# An antibody Fv against the helices and strands of a DUF4864 protein

The site on this DUF4864 domain-containing protein from Roseobacteraceae posed a mixed chemical problem. Greasy side chains lay among charged residues and polar backbone groups, so a binder had to cover hydrocarbon while compensating the polar atoms it took out of water.

Target sequence: MRIKLMAVLMVGALAGPVQAQVTPPPEAPETAVQGIEDVIANQLDALRDRNVDLAFTYASPMIQRLFGGPENFGRMVSQGYPMVWNNASSRFVAQQDLGARILQQVMIQDATGGLHMLEYAMIQVDGAWKTDGVSVLPLPDVGV

Starting Fv: VH: QITLKESGPTLVKPTQTLTLTCTVSGFDVEFYNIHWIRQPPGKALEWLGVIGFEDYKEYNAAFMSRLTITKDNSKNQVVLTMNNMDPVDTATYYCARTELIAHYFDYWGQGTLVTVSS VL: DIQMTQSPSSLSASVGDRVTITCKASQDISSLLAWYQQKPGKAPKLLIYDAVVRYTGVPDRFSGSGYGTDFTFTISSLQPEDIATYFCQQDYDLPRTFGQGTKLEIK

In silico complex, binder last:
Amino acid sequence: MRIKLMAVLMVGALAGPVQAQVTPPPEAPETAVQGIEDVIANQLDALRDRNVDLAFTYASPMIQRLFGGPENFGRMVSQGYPMVWNNASSRFVAQQDLGARILQQVMIQDATGGLHMLEYAMIQVDGAWKTDGVSVLPLPDVGV
Amino acid sequence: QITLKESGPTLVKPTQTLTLTCTVSGFDVEFYNIHWIRQPPGKALEWLGVIGFEDYKEYNAAFMSRLTITKDNSKNQVVLTMNNMDPVDTATYYCARTELIAHYFDYWGQGTLVTVSS
Amino acid sequence: DIQMTQSPSSLSASVGDRVTITCKASQDISSLLAWYQQKPGKAPKLLIYDAVVRYTGVPDRFSGSGYGTDFTFTISSLQPEDIATYFCQQDYDLPRTFGQGTKLEIK
């Protein structure tokens, strides 16, 4: 659900609430809740930087168990998902909310300029988004 | 095109060992999970086990004492070995794949019927 | 093991009919359910994954719904080529388990 921002109009109040305003109102805790796009972008950046330890932290507990550690995870990505390992840029295309799981389609451009459509399955674990699956979507025939 | 094909004997005697080979084409078996699944006549499909990246393996606890799944990446083959066959093991045996970190079987072999009888 | 109970076991319908098949899991499996079509003598084909998502190339008359324990597969307007057995599969836990299948025939 997208929140429509409303213009917050500050109406000049009486001179009452002066001294208590040492502390600004709490900012929304964006660092406490990462959006799906931020998590995927951060993981892609970590892989581009060859920081497999950081990239592994964005994987769900199921993915972490499957590969046992960041080194094996990095080998899997580099060999099985080379367009992700060598990602140059990405664009978020479509999102489908399935409840506890959200599917995010991501167009990845690899280092050679090739385009790949991927689908990330995302879940929340303790309030943080984690990647719980990645599929390379079959592309339709480009034509004749 | 992506294909999986099961091959091996179609008739096995009780107590013998079944060996089935799944030969894949159109993808590198090293970078996919290959599962074995069987369907006894008139019954639901039963998942037997999986082999994946860098010798990741899981077996259904109901069969694990008699099951071995192995993989030869250079031949694009996965081998199911099932010891001590019994007539109740008569079924169509399938191999199927998932991507390494995906949840669904996107391609299946056509299956091979294995009959266990004297 | 998670038991998948599928109904009906067989179904006969006319071309153009709406067909509904249900699958019930013995525990909460979130959205981790797939639907497959298997024609006689052929390999199973994936139709729906994550309970509701059509696999690439699958006609839009096929759909899925549900979450948790109760799932529904629907063919909105039955076509002659849809004669097959349909089955569900959970991918929440090991071992993977399957519904018994629904054999669909044309009247």

All structures were predicted, and effects on binding were judged from those computed interfaces rather than measured. H: and L: mark the antibody's heavy and light chains, and target residues carry no prefix. Numbering is sequential along each chain and follows no antibody scheme.

## The helical face and the light-chain flank

The first design, H:Y56→W in CDR-H2, was expected to hurt binding. The tyrosine had rested against helical L66, whereas the tryptophan found no steady partner and the pose moved. The larger ring probably could not use the same ledge. The starting Fv remained the incumbent.

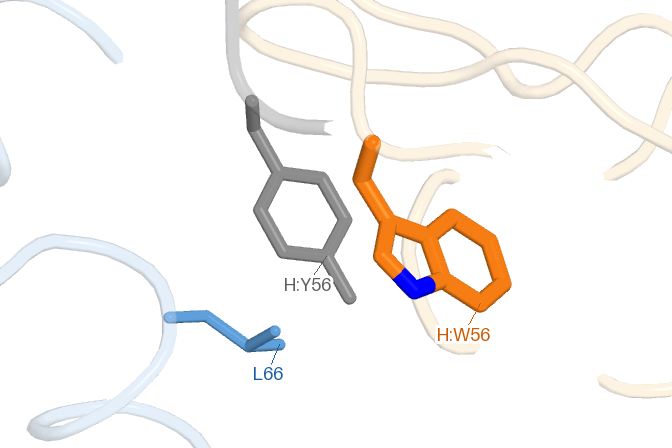
H:Y56→W beside L66, with the old side chain in gray, the new one in orange and target residues in blue. Only one of the repeated predictions is pictured each time, with dashes for its possible hydrogen bonds; some don't hold up in repeat predictions, and the text doesn't count them.

In CDR-H3, H:L100→R was expected to hurt badly. Leucine had lain against M76, and with arginine the complex could no longer be modelled confidently. That left no new contacts to inspect, but a charge would plausibly be costly beside a nonpolar methionine.

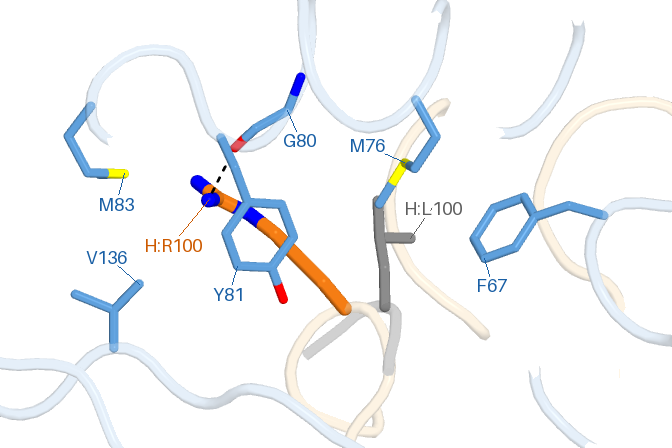
H:L100→R with F67, M76, Y81 and nearby target residues.

The prediction for L:V53→W, in CDR-L2, was also that it would hurt greatly. Valine had touched L98, while the tryptophan design gave no reliable placement. Both side chains are hydrophobic, so bulk was the likelier problem.

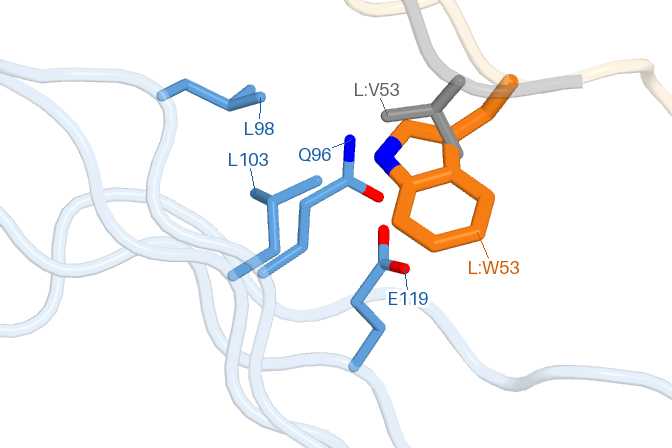
L:V53→W with Q96, L98, L103 and E119.

Back in CDR-H2, H:F53→D was expected to hurt. The phenyl ring had spread across F67, R75 and M76. Aspartate made only a salt bridge to R75, and in the altered pose L:Y49 lost its packing against E119, while L:Y55 and L:T56 left P138. An ion pair with an arginine that H:E54 had already engaged apparently could not repay the lost nonpolar contact.

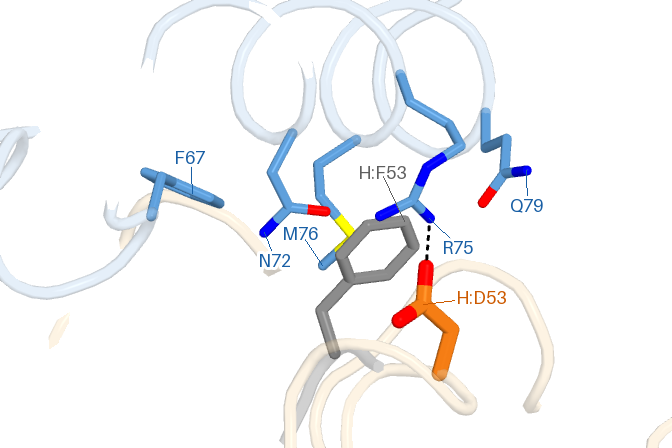
H:F53→D with F67, N72, R75, M76 and Q79.

The swap L:D50→W stood to hurt predicted binding severely. This CDR-L2 aspartate had leaned on L98 and paired with R101, and no trustworthy pose emerged with tryptophan. The lost charge, the added bulk or both could have been responsible.

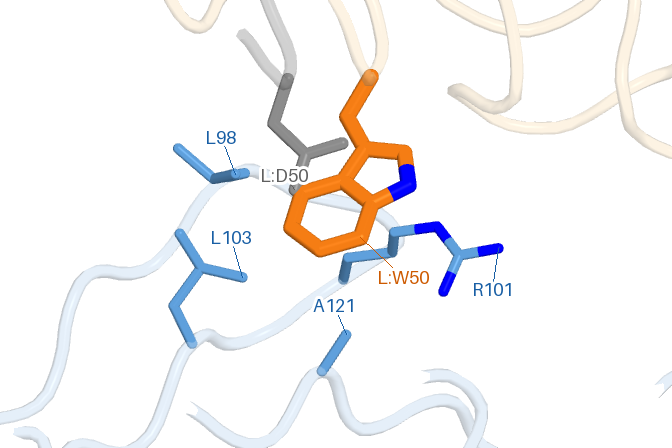
L:D50→W with L98, R101, L103 and A121.

## CDR-H3 between helix and strand

H:L100→K was expected to hurt a great deal. Leucine's contact with M76 again gave way to an uncertain complex. Arginine and lysine fared alike, suggesting that a long aliphatic stem could not stand in for leucine when it ended in a positive charge.

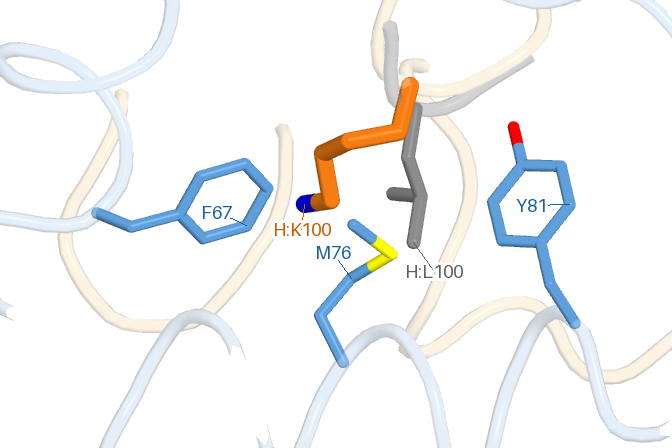
H:L100→K with F67, M76 and Y81.

Next door, H:E99→Q was expected to help, and this design became the incumbent. Glutamate had touched S135 and hydrogen-bonded to Y81 and the V136 backbone. In a shifted pose, glutamine kept the S135 contact and the backbone bond, gave up the bond to Y81 and settled against V136. A neutral amide of nearly the same shape probably cost less to remove from water.

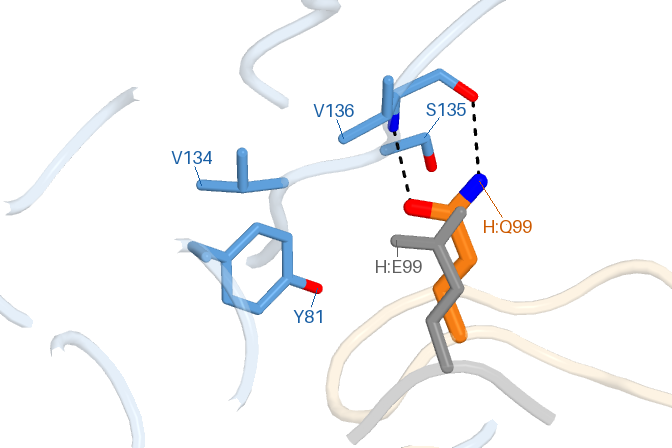
H:E99→Q with Y81, V134, S135 and V136.

On that background, H:T98→Y was expected to make little difference and was not kept. Neither residue held a steady contact with the target. The pose adjusted, with H:H103 bonding to the D132 backbone and L:D50 recovering an R101 salt bridge that the incumbent lacked. Those extra polar contacts brought no net predicted gain.

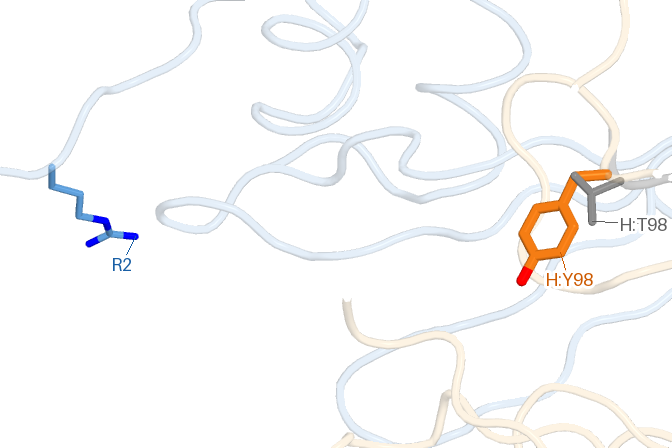
H:T98→Y with target residue R2.

The isomeric swap H:I101→L was predicted to help and was carried forward with H:Q99. In the incumbent, isoleucine had nestled among I63, F67, Y81, G133 and V134, its backbone hydrogen-bonded to that of V134. Leucine preserved all of this as the pose moved, reached M76 and added a bond from its own backbone to Y81. Branching one carbon farther from the main chain may have suited the pocket's shape better.

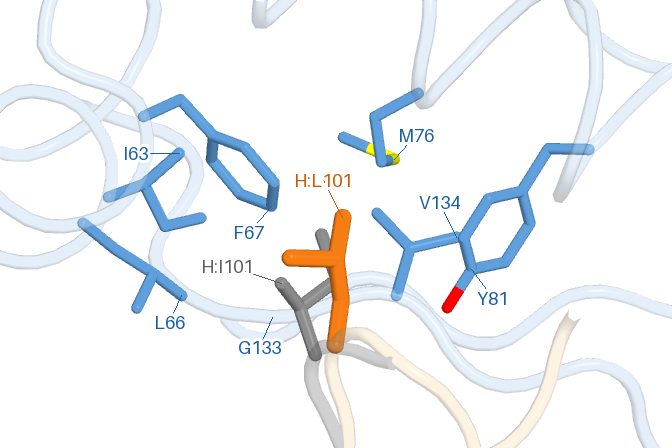
H:I101→L with I63, F67, M76, Y81, V134 and their neighbours.

## CDR-H1 at the helix end

H:F31→N was expected to help as well, and it joined the two retained swaps in a new incumbent. Phenylalanine had simply lain over Q79 and G80. With some movement of the pose, asparagine kept both contacts and hydrogen-bonded to the Q79 backbone. Backbone groups near a helix end often lack partners, which may explain why a small amide suited this spot.

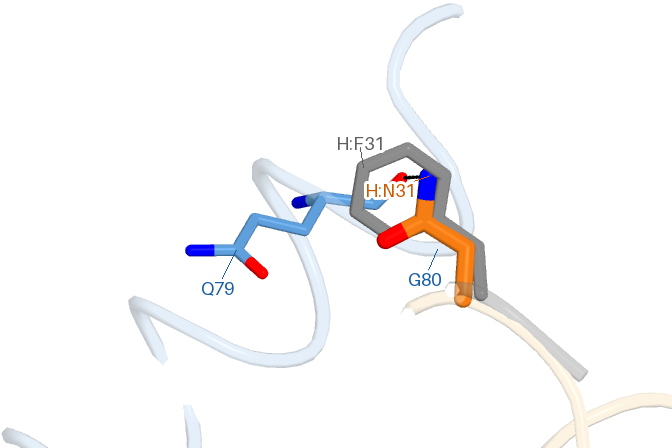
H:F31→N with Q79 and G80, the old binder superimposed on the new pose.

## The CDR3 loops, the strand and the target's N-terminus

H:Q99→Y was expected to hurt sharply. Like glutamine, tyrosine touched S135 and V136 and bonded to the V136 backbone, and the shifted pose even brought L:D50 against L103. The contacts did not explain so large a loss, and glutamine stayed.

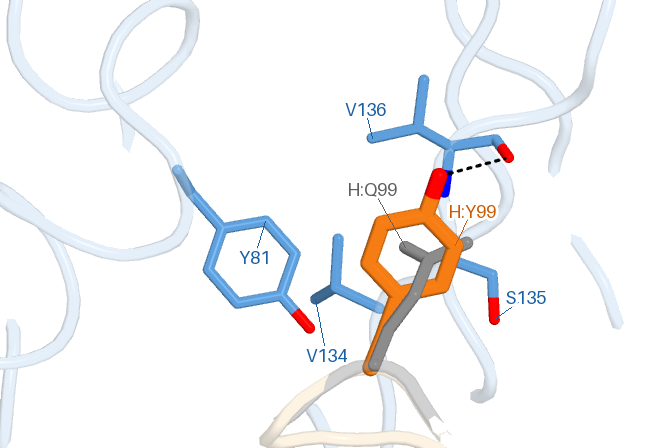
H:Q99→Y with Y81, V134, S135 and V136.

In CDR-L3, L:D93→R left predicted binding essentially unchanged. Aspartate had touched K4 without a salt bridge, and arginine had no lasting partner once the pose moved. Such indifference to charge reversal suggested that this contact contributed little. The incumbent stood.

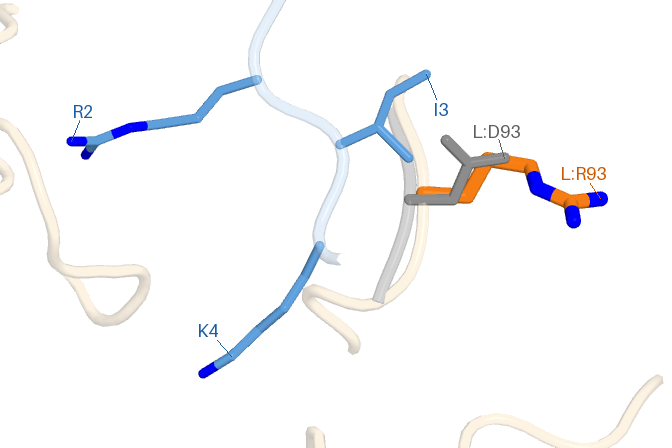
L:D93→R with R2, I3 and K4.

Returning to CDR-H3, H:L101→D was expected to hurt heavily. Aspartate retained the backbone bonds to Y81 and V134 and added another hydrogen bond to the V134 backbone, but lost leucine's packing with I63, F67, M76 and V134. The pose changed, and H:N31 came away from G80. Hydrogen bonding seemingly could not offset an underfilled hydrophobic pocket with a charge in it.

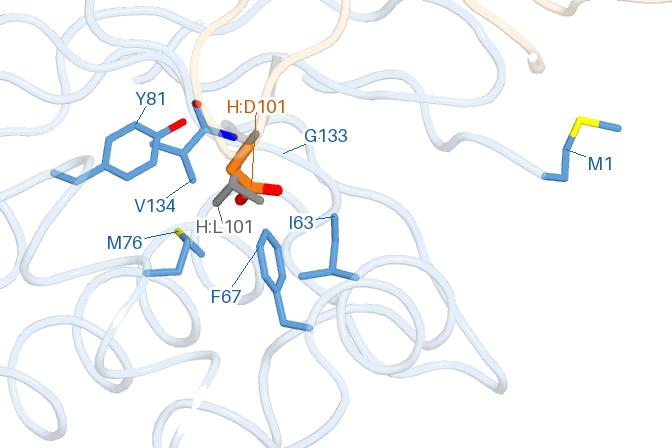
H:L101→D with I63, F67, M76, Y81, G133 and V134.

The swap H:A102→F was expected to hurt, so alanine was retained. Alanine had only grazed Y81, V134 and S135. Phenylalanine made fuller contact with S135, but the pose moved and H:N31 again lost G80. The ring may have gained its local contact by disturbing the seating elsewhere.

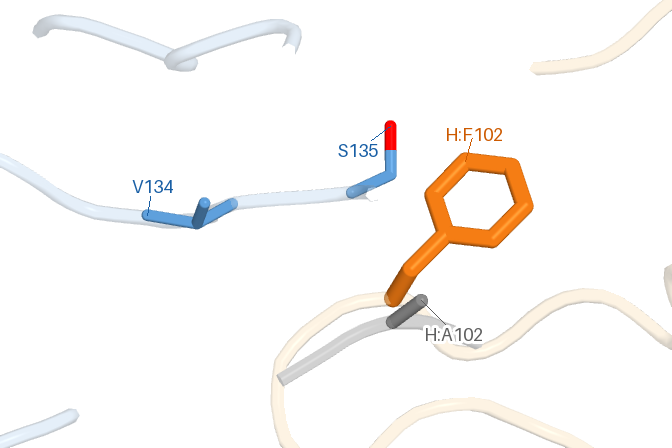
H:A102→F with V134 and S135.

## The whole interface

The best design of the series combined H:F31→N, H:E99→Q and H:I101→L with an unchanged light chain. Its interface was modelled confidently, and its predicted binding was far better than that of the starting Fv.

Final Fv: VH: QITLKESGPTLVKPTQTLTLTCTVSGFDVENYNIHWIRQPPGKALEWLGVIGFEDYKEYNAAFMSRLTITKDNSKNQVVLTMNNMDPVDTATYYCARTQLLAHYFDYWGQGTLVTVSS VL: DIQMTQSPSSLSASVGDRVTITCKASQDISSLLAWYQQKPGKAPKLLIYDAVVRYTGVPDRFSGSGYGTDFTFTISSLQPEDIATYFCQQDYDLPRTFGQGTKLEIK

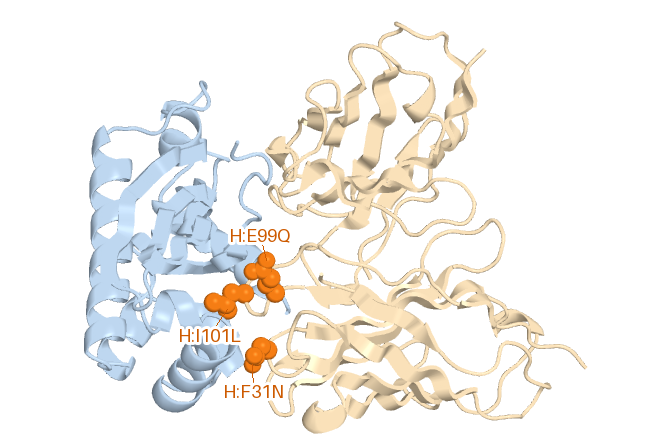
The final complex, with the target in pale blue, the binder in pale orange and the side chains that differ from the start as orange spheres.

The predictions favored an interface centred on CDR-H3. At H:101 they preferred leucine, filling the pocket lined by I63, F67, M76 and Y81 while its backbone paired with V134. Nonpolar H:L100 and H:F53 covered the adjoining helical surface around M76. Where side chains met target backbone, neutral amides fared best among the residues tried: glutamine at H:99 and asparagine at H:31.

Around that centre, the models favored keeping H:Y56 against L66 and the compact L:D50 and L:V53 against L98. The H:E54 salt bridge to R75 and the light-chain contacts with E119 and P138 were present in both the starting and final designs, though never tested directly. The changes to avoid were charges in place of the nonpolar residues at H:53, H:100 and H:101, tryptophan at H:56, L:50 or L:53, and aromatic bulk along the strand at H:99 or H:102.